Design review of a minibinder against a DUF4368 domain-containing protein

The target was a DUF4368 domain-containing protein from Eubacteriales. Its site combined a strand available for backbone pairing with a neighboring, largely hydrophobic patch of helices and loops. The 63-residue binder laid its first strand along that target strand and its helix across the patch.

Target sequence: MHYIRYDVLYAYVLVRLQYWSMLAQKDEDKLLKRLLNASDRERNSAKKKQAAELKKAEKRKAEVDGLFAKMYEDWSAGRITEYNFNMLSEKYQNEQKELETKIRQLHETMEAAVQTAADAEKWIALMKQYVNPVELTAELLNTLIEKITVHEAVKGEDGSREQEVEIYYRFIGKID

Starting binder: GFEIPHPGNVTVIFEGNKARIIYEINGKVIVKEFEIKSSEDYLRIFRLLELAAIEAEKEKEKQ

A model of the two together, with the target as the first chain:
Amino acid sequence: MHYIRYDVLYAYVLVRLQYWSMLAQKDEDKLLKRLLNASDRERNSAKKKQAAELKKAEKRKAEVDGLFAKMYEDWSAGRITEYNFNMLSEKYQNEQKELETKIRQLHETMEAAVQTAADAEKWIALMKQYVNPVELTAELLNTLIEKITVHEAVKGEDGSREQEVEIYYRFIGKID
Amino acid sequence: GFEIPHPGNVTVIFEGNKARIIYEINGKVIVKEFEIKSSEDYLRIFRLLELAAIEAEKEKEKQ
């Protein structure tokens, strides 16, 4: 049975913060690129696709809203039976709900990307305040780290036990 | 946001002057909260995280 030693965890977290501190001081642009990194190259195409999907969903939502409004007018004028209105109303309302959920999810994804860039700059500014940290202090950890997760140990291919430690930094999440 | 831990994982969350250690034993979520008064409290929190991981692994082995 293997478990994470507290002094190893402490040293690991400190070394990671020292690395980010050094990078923030010596090459802030490189750090920013890492925080926004490889996903940005692939995400440029994904951002265009997401924007197109959002526009398509919004257009369809407006069309369905109009169809529902016309059906309601026809029902009020007595041109559609209550049975047919109820059946079609459920169909349109279900599509409206699905589209509203999709639109909300797309907005959240796109806003998260913008928020990620702003959050990265914010985190870098905070990281720069801690030059060459030599110990984990209350201020340092509370300012820069949201949470730490220690994963269950798993067997590696060579029979060793491997235990992943994830550091979630405030505003930006994991950096790797 | 509140995080539901994965079985076998142990998480510490820092909020202001407090830390929460969250883990799961036998399908039940355990949350332990500690006040952070000094830098030594962070080392103690890491020791508590280690102990929680040991406890969770031992309880899993009894199954």

All structures and binding outcomes here came from computation, and none was measured. Each variant was compared with the parent, meaning the best design up to that point. Residues belong to the binder unless marked as the target's.

1. With Glu57→Arg, the target was predicted to be held about equally tightly. Glu57, on the helix, had formed a salt bridge with target Arg161, whereas arginine found no lasting partner. That bridge appeared dispensable in the starting design, which remained the parent.

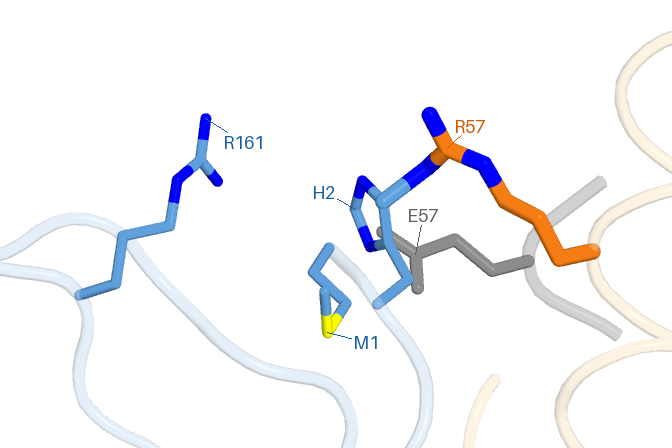
Glu57→Arg near target Met1, His2 and Arg161, with the old side chain gray, the new one orange and target residues blue. Dashes in these pictures mark polar contacts in a single prediction; a bond that most other predictions lack is treated as absent in the text.

2. Predicted binding, given Phe46→Gly, dropped sharply. From the helix, Phe46 had nestled among target Tyr6, Leu9, Tyr10, Leu136 and Ile148, and the variant could not be placed reliably. Glycine probably left this hydrophobic pocket empty and may also have loosened the helix.

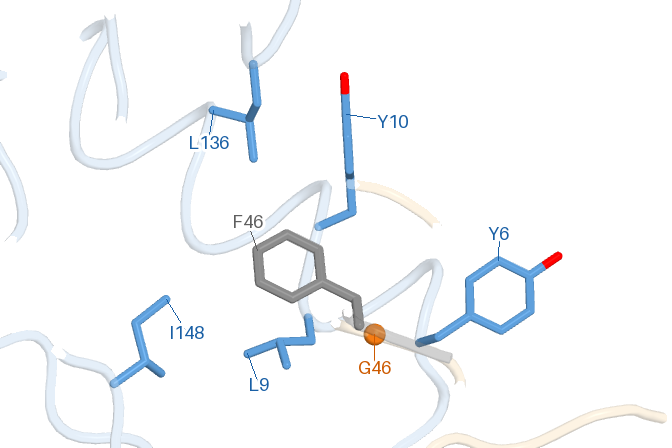
Phe46→Gly, overlaid on the parent's pose, with target Tyr6, Leu9, Tyr10, Leu136 and Ile148.

3. For Asn9→Pro + Ile36→Val, computed affinity was roughly maintained. Loop residue Asn9 had hydrogen-bonded to target His151 and the backbone of target Glu152, while proline only rested against the histidine. In another loop, Val36 lost a marginal contact with target Ala138. His6 newly met target Glu152, perhaps offsetting the losses. Neither substitution was kept.

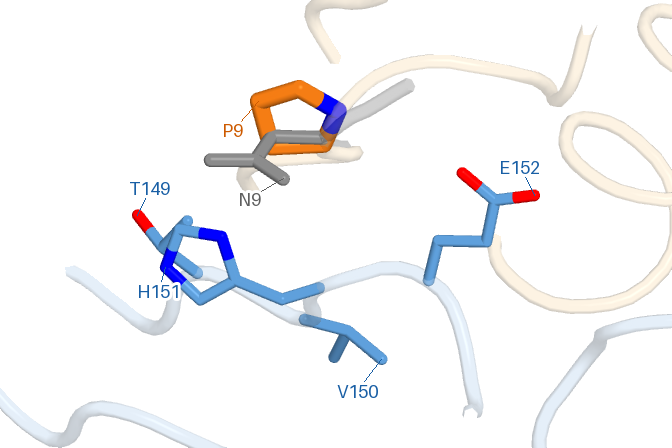
Asn9→Pro beside target Thr149, Val150, His151 and Glu152.

4. The Thr11→Asp + Ala56→Val variant was predicted to bind far better and became the parent. On the pairing strand, Asp11 retained threonine's hydrogen bond to target Thr149 and formed a salt bridge with target Lys147. Helix position 56 had no persistent target contact with either side chain. The charge pairing offered a plausible explanation, but neither substitution was tested alone.

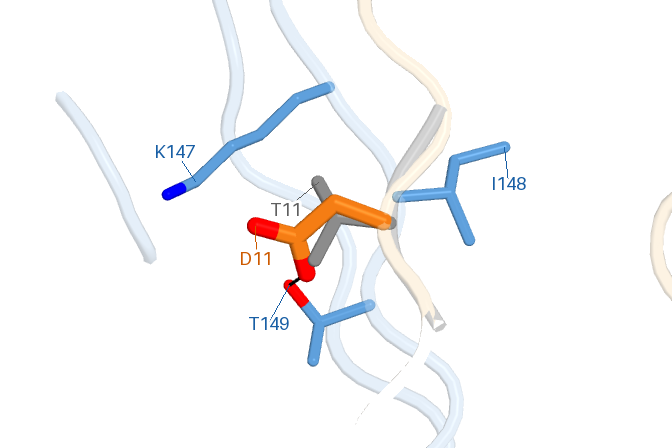
Thr11→Asp beside target Lys147, Ile148 and Thr149.

5. Following Phe46→Trp + Glu61→Lys, the modelled complex was far less stable, and its arrangement became uncertain. Tryptophan may have been too bulky for the pocket that housed Phe46. Glu61, near the helix end, had only grazed target Met1 and Tyr3, though its charge reversal could have contributed.

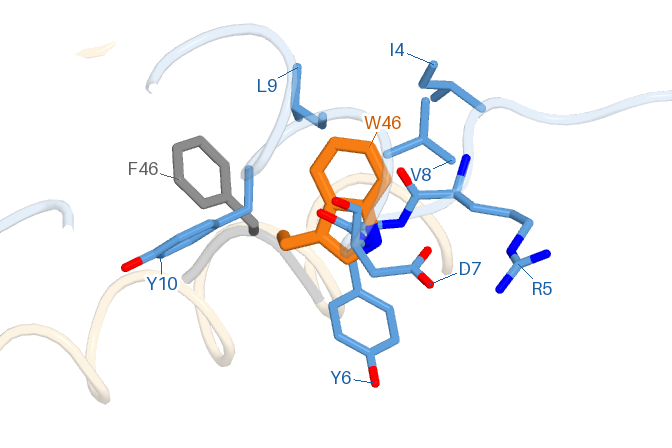
Phe46→Trp, overlaid on the parent's pose, with target Ile4 through Tyr10.

6. With Ser39→Lys, the expected hold on the target was about the same, and the parent stayed. Ser39, early in the helix, had only brushed the target's Glu135 to Thr137 loop. Lysine made a salt bridge with target Glu135, but such surface pairs often add little because water competes for both charges.

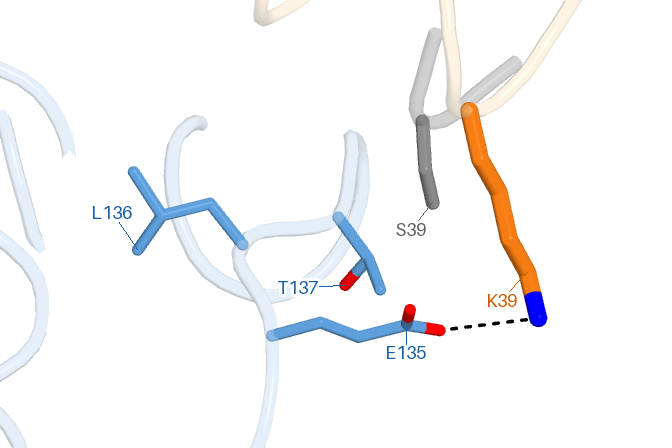
Ser39→Lys near target Glu135, Leu136 and Thr137.

7. Computed binding, given Asn9→Ile + Glu50→Pro, fell steeply, and no dependable pose emerged. Asn9 had hydrogen-bonded to the backbone of target Glu152, and Glu50 to that of target Tyr6. Neither new side chain could make such bonds, and a mid-helix proline probably distorted the binder as well.

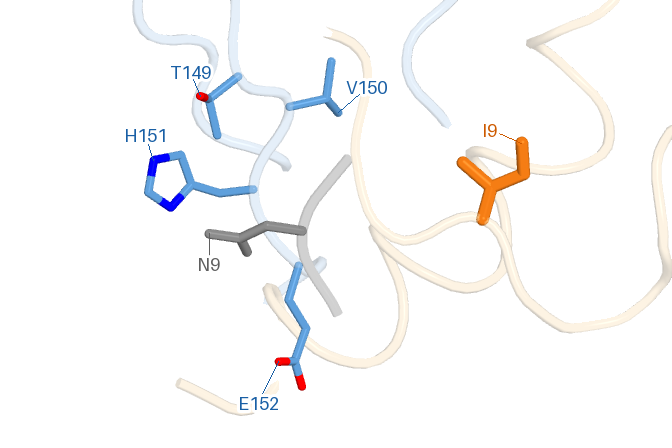
Asn9→Ile, overlaid on the parent's pose, with target Thr149 through Glu152.

8. For Leu48→Glu, predicted affinity improved, and the substitution was carried forward. Neither residue at this helix position engaged the target steadily. Elsewhere, Tyr42 gained contact with target Leu136 and a hydrogen bond to the backbone of target Ala138, while Asp11 lost its packing against target Thr149. The benefit seemed indirect, with no clear cause in the contacts.

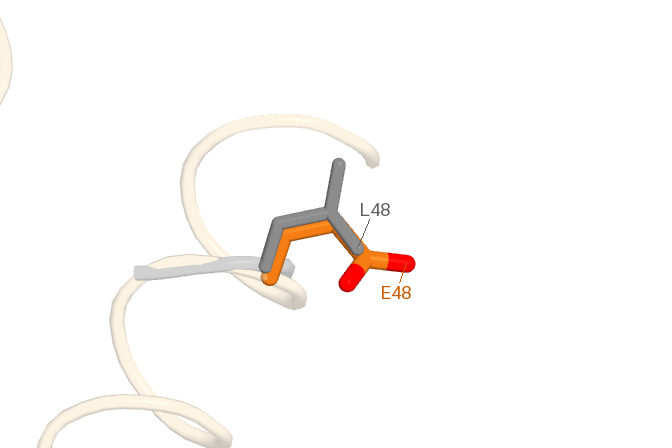
Leu48→Glu, with no target residue near enough to draw.

9. The Leu43→Ser + Glu57→Leu variant was expected to bind far worse. Leu43 had lain against target Tyr6 and Tyr10, and the small, polar serine scarcely reached the former. Leu57 gave up the salt bridge to target Arg161 and a hydrogen bond to the backbone of target Ala153. Variant 1 pointed toward position 43 as the larger loss, although Glu57 had gained contacts since then.

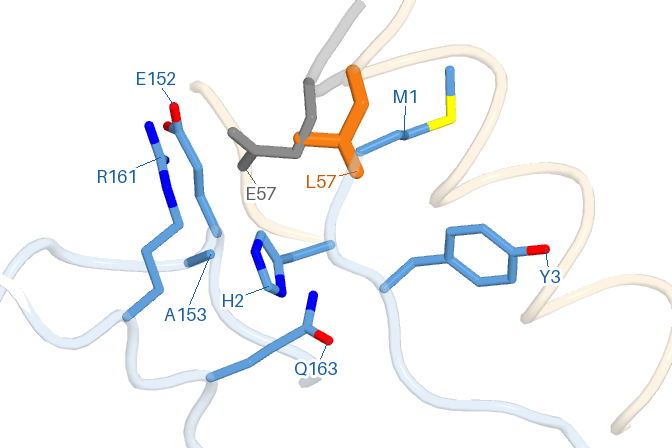
Glu57→Leu near target Met1, His2, Tyr3, Ala153 and Arg161.

10. Following Glu50→Leu, the complex was computed to be far less stable. Leucine still touched target Arg5 and Tyr6 and reached target Val150, but it could not hydrogen-bond to the backbone of target Tyr6. Phe14 also lost its backbone bond with target Glu146. The carboxylate probably capped the start of the target helix, a role that hydrophobic contact could not fill.

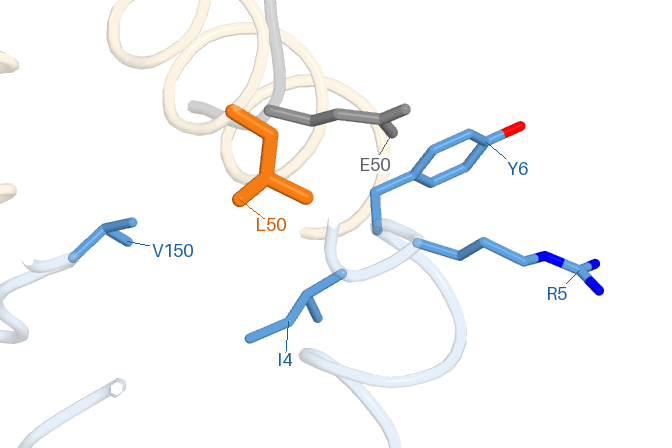
Glu50→Leu among target Ile4, Arg5, Tyr6 and Val150.

11. With Gly8→Asp + Phe46→Leu, the target was predicted to be held far more weakly. Loop residue Gly8 had paired with the backbone of target Glu152, whereas aspartate brought a like charge close to that glutamate. Leu46 still met target Tyr6, Leu9 and Tyr10 but fell short of target Leu136 and Ile148. Repulsion and an underfilled pocket could both have mattered.

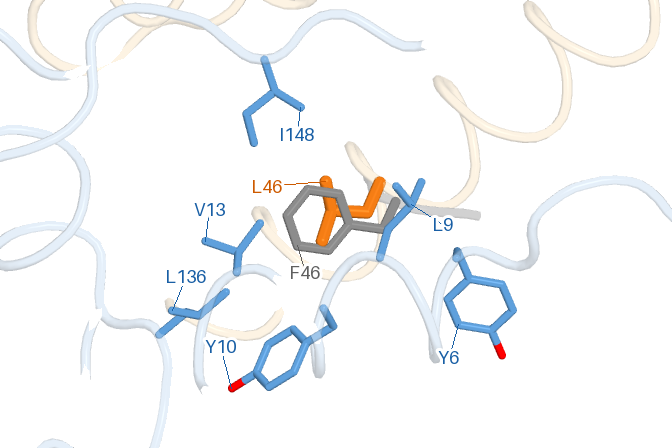
Phe46→Leu with target Tyr6, Leu9, Tyr10, Val13, Leu136 and Ile148.

12. Modelled binding, given Leu49→Phe, dropped. The ring preserved this helix position's contacts with target Leu9 and Val150 and added target Ile148. The contacts did not explain the decline, though crowding beside the paired strands was possible.

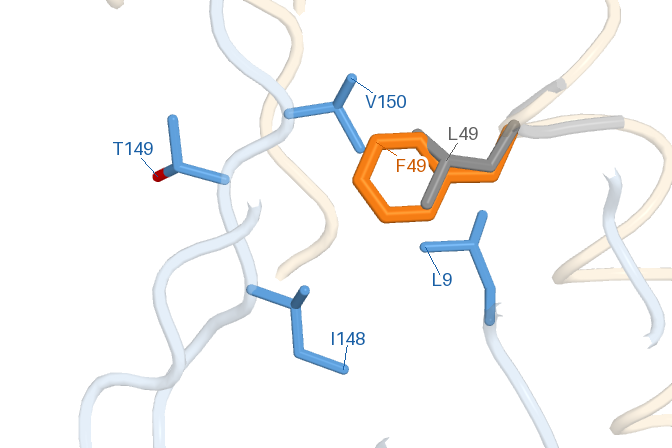
Leu49→Phe near target Leu9, Ile148, Thr149 and Val150.

13. For Val12→Leu + Ser39→Pro, expected affinity was about unchanged, and neither was adopted. Leu12 kept the backbone hydrogen bond to target Ile148 without valine's side-chain contact. Pro39 lost the hydrogen bonds that serine made in this parent to target Tyr10, Glu135 and Leu136. Both positions seemed to allow some latitude.

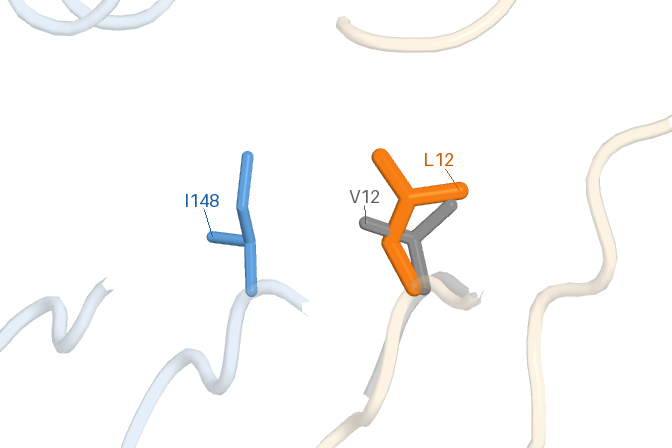
Val12→Leu beside target Ile148.

14. The Ile36→Val variant was predicted to bind better and became the parent. Isoleucine had no steady partner here, and valine only skimmed target Ala138, so the contacts left the gain unexplained. The same substitution had brought no benefit in variant 3, where Pro9 or the earlier background may have masked it.

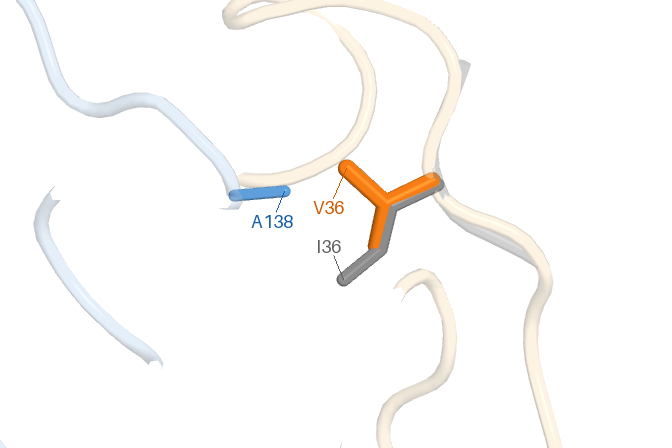
Ile36→Val near target Ala138.

15. Following Val10→Phe + Arg47→Ile, the predicted complex was far less stable and had no trustworthy arrangement. Val10 had paired with the backbone of target Val150, and Arg47 had leaned on target Tyr6. A bulky ring might have disturbed the strand pairing, and isoleucine might have served the tyrosine poorly, but these effects could not be separated.

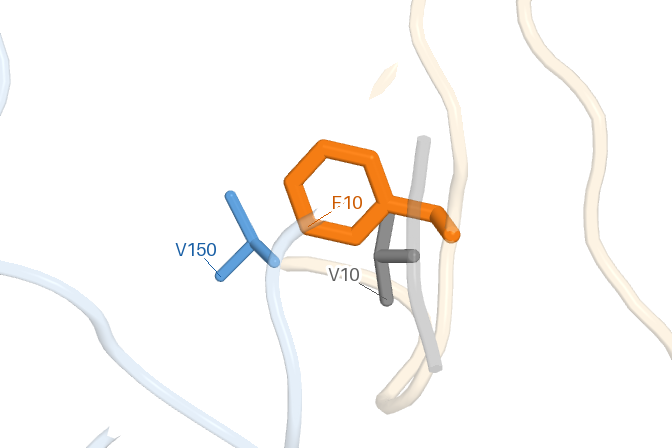
Val10→Phe beside target Val150.

16. With Ile54→Tyr, the modelled grip on the target was about equally tight, and the parent was retained. Both side chains lay against target Tyr3, suggesting that either an aliphatic or an aromatic surface sufficed at this helix position.

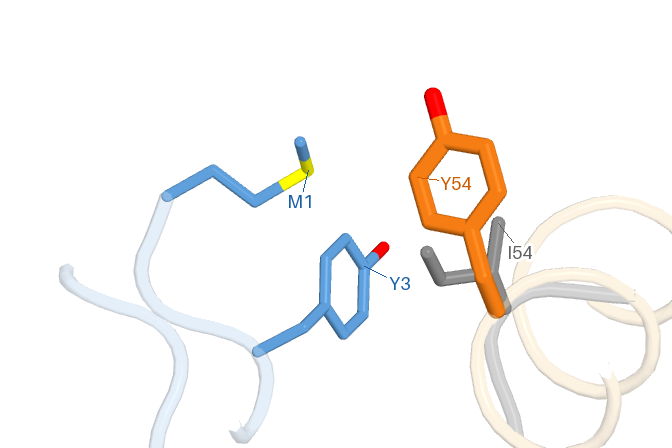
Ile54→Tyr near target Met1 and Tyr3.

17. Predicted binding, given Phe14→Asp + Phe46→Leu, dropped greatly, leaving the binder's placement unresolved. From the strand, Phe14 had covered target Leu141, Ile145 and Ile148, a hydrophobic surface ill suited to a carboxylate. Leu46 had also appeared in variant 11 but was never tried alone, so its share remained unknown.

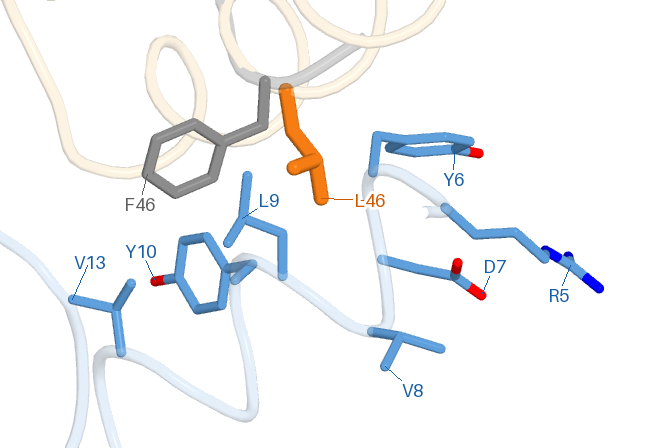
Phe46→Leu, overlaid on the parent's pose, with target Arg5 through Tyr10 and Val13.

18. The Asp11→Met + Val12→Ser variant was computed to bind far worse and yielded no convincing pose. Methionine could not replace the salt bridge to target Lys147 or the hydrogen bond to target Thr149. Serine removed a hydrophobic partner for target Ile148 and, being a poorer strand former than valine, may have weakened the pairing.

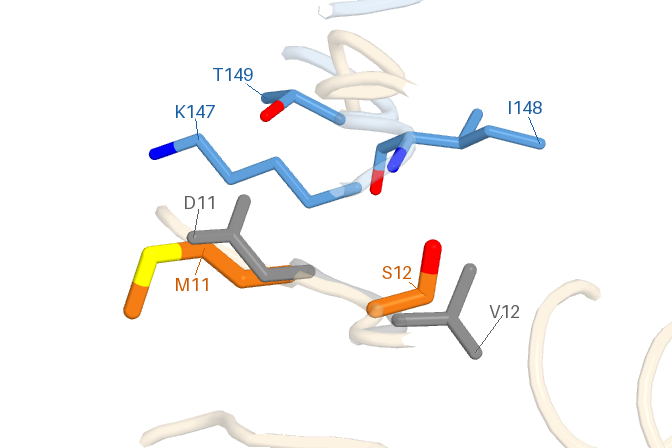
Asp11→Met + Val12→Ser, overlaid on the parent's pose, with target Lys147, Ile148 and Thr149.

19. For Asn9→Asp + Ser39→Lys, predicted affinity worsened. Asp9 preserved asparagine's contacts but placed a negative charge near target Glu152. Lys39 touched target Tyr10 without serine's hydrogen bonds, and Glu61 lost a salt bridge with target Arg161. Lys39 had been tolerated in variant 6, but its bridge to target Glu135 was absent here, so either substitution could have been responsible.

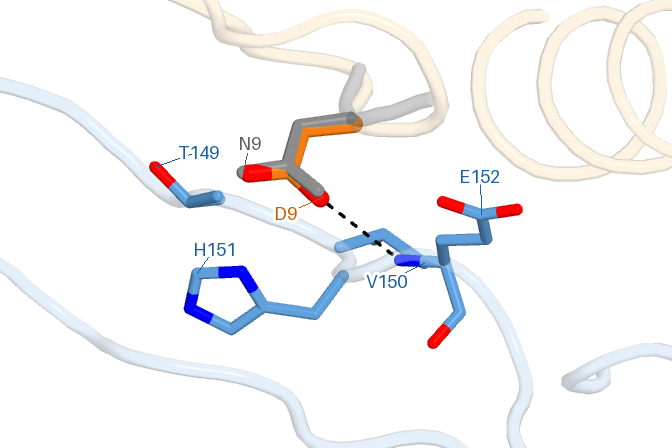
Asn9→Asp beside target Thr149, Val150, His151 and Glu152.

The best design overall was variant 14, which carried Thr11→Asp + Ile36→Val + Leu48→Glu + Ala56→Val and was predicted to bind far better than the start.

Final binder: GFEIPHPGNVDVIFEGNKARIIYEINGKVIVKEFEVKSSEDYLRIFRELELAAIEVEKEKEKQ

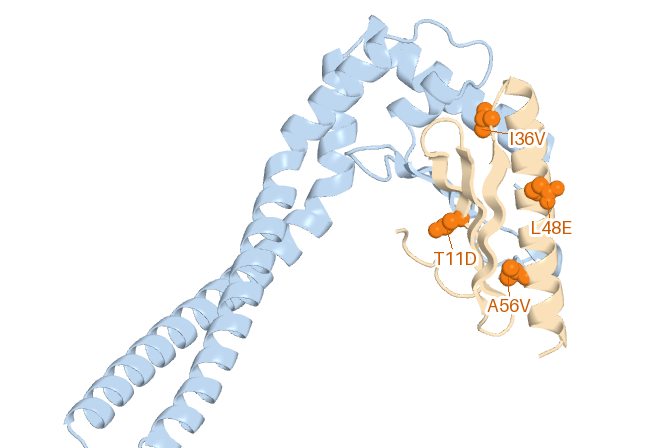
The final complex, with the target pale blue, the binder pale orange and side chains that differ from the start as orange spheres.

The predictions favored a binder whose backbone at Gly8, Val10, Val12 and Phe14 paired with target Glu152, Val150, Ile148 and Glu146, respectively. Aspartate at position 11 suited target Lys147, although its gain came together with Val56. On the helix, the clearest needs were phenylalanine at 46 for the hydrophobic pocket and a hydrogen-bond acceptor, glutamate, at 50 for the backbone of target Tyr6. Hydrophobic Phe14 and Leu43 were supported only by paired substitutions, and Tyr42 made broad contact but was never varied. Val36 and Glu48 were favored despite little or no target contact, while positions 39, 54 and 57 tolerated some change.

The predictions argued against emptying the pocket at 46, placing leucine at 50 or enlarging Leu49 to phenylalanine. Paired substitutions also cautioned against leucine or tryptophan at 46, proline in mid-helix, extra bulk at 10, polar residues at 12, 14 or 43, and negative charge at 8 or 9 beside target Glu152.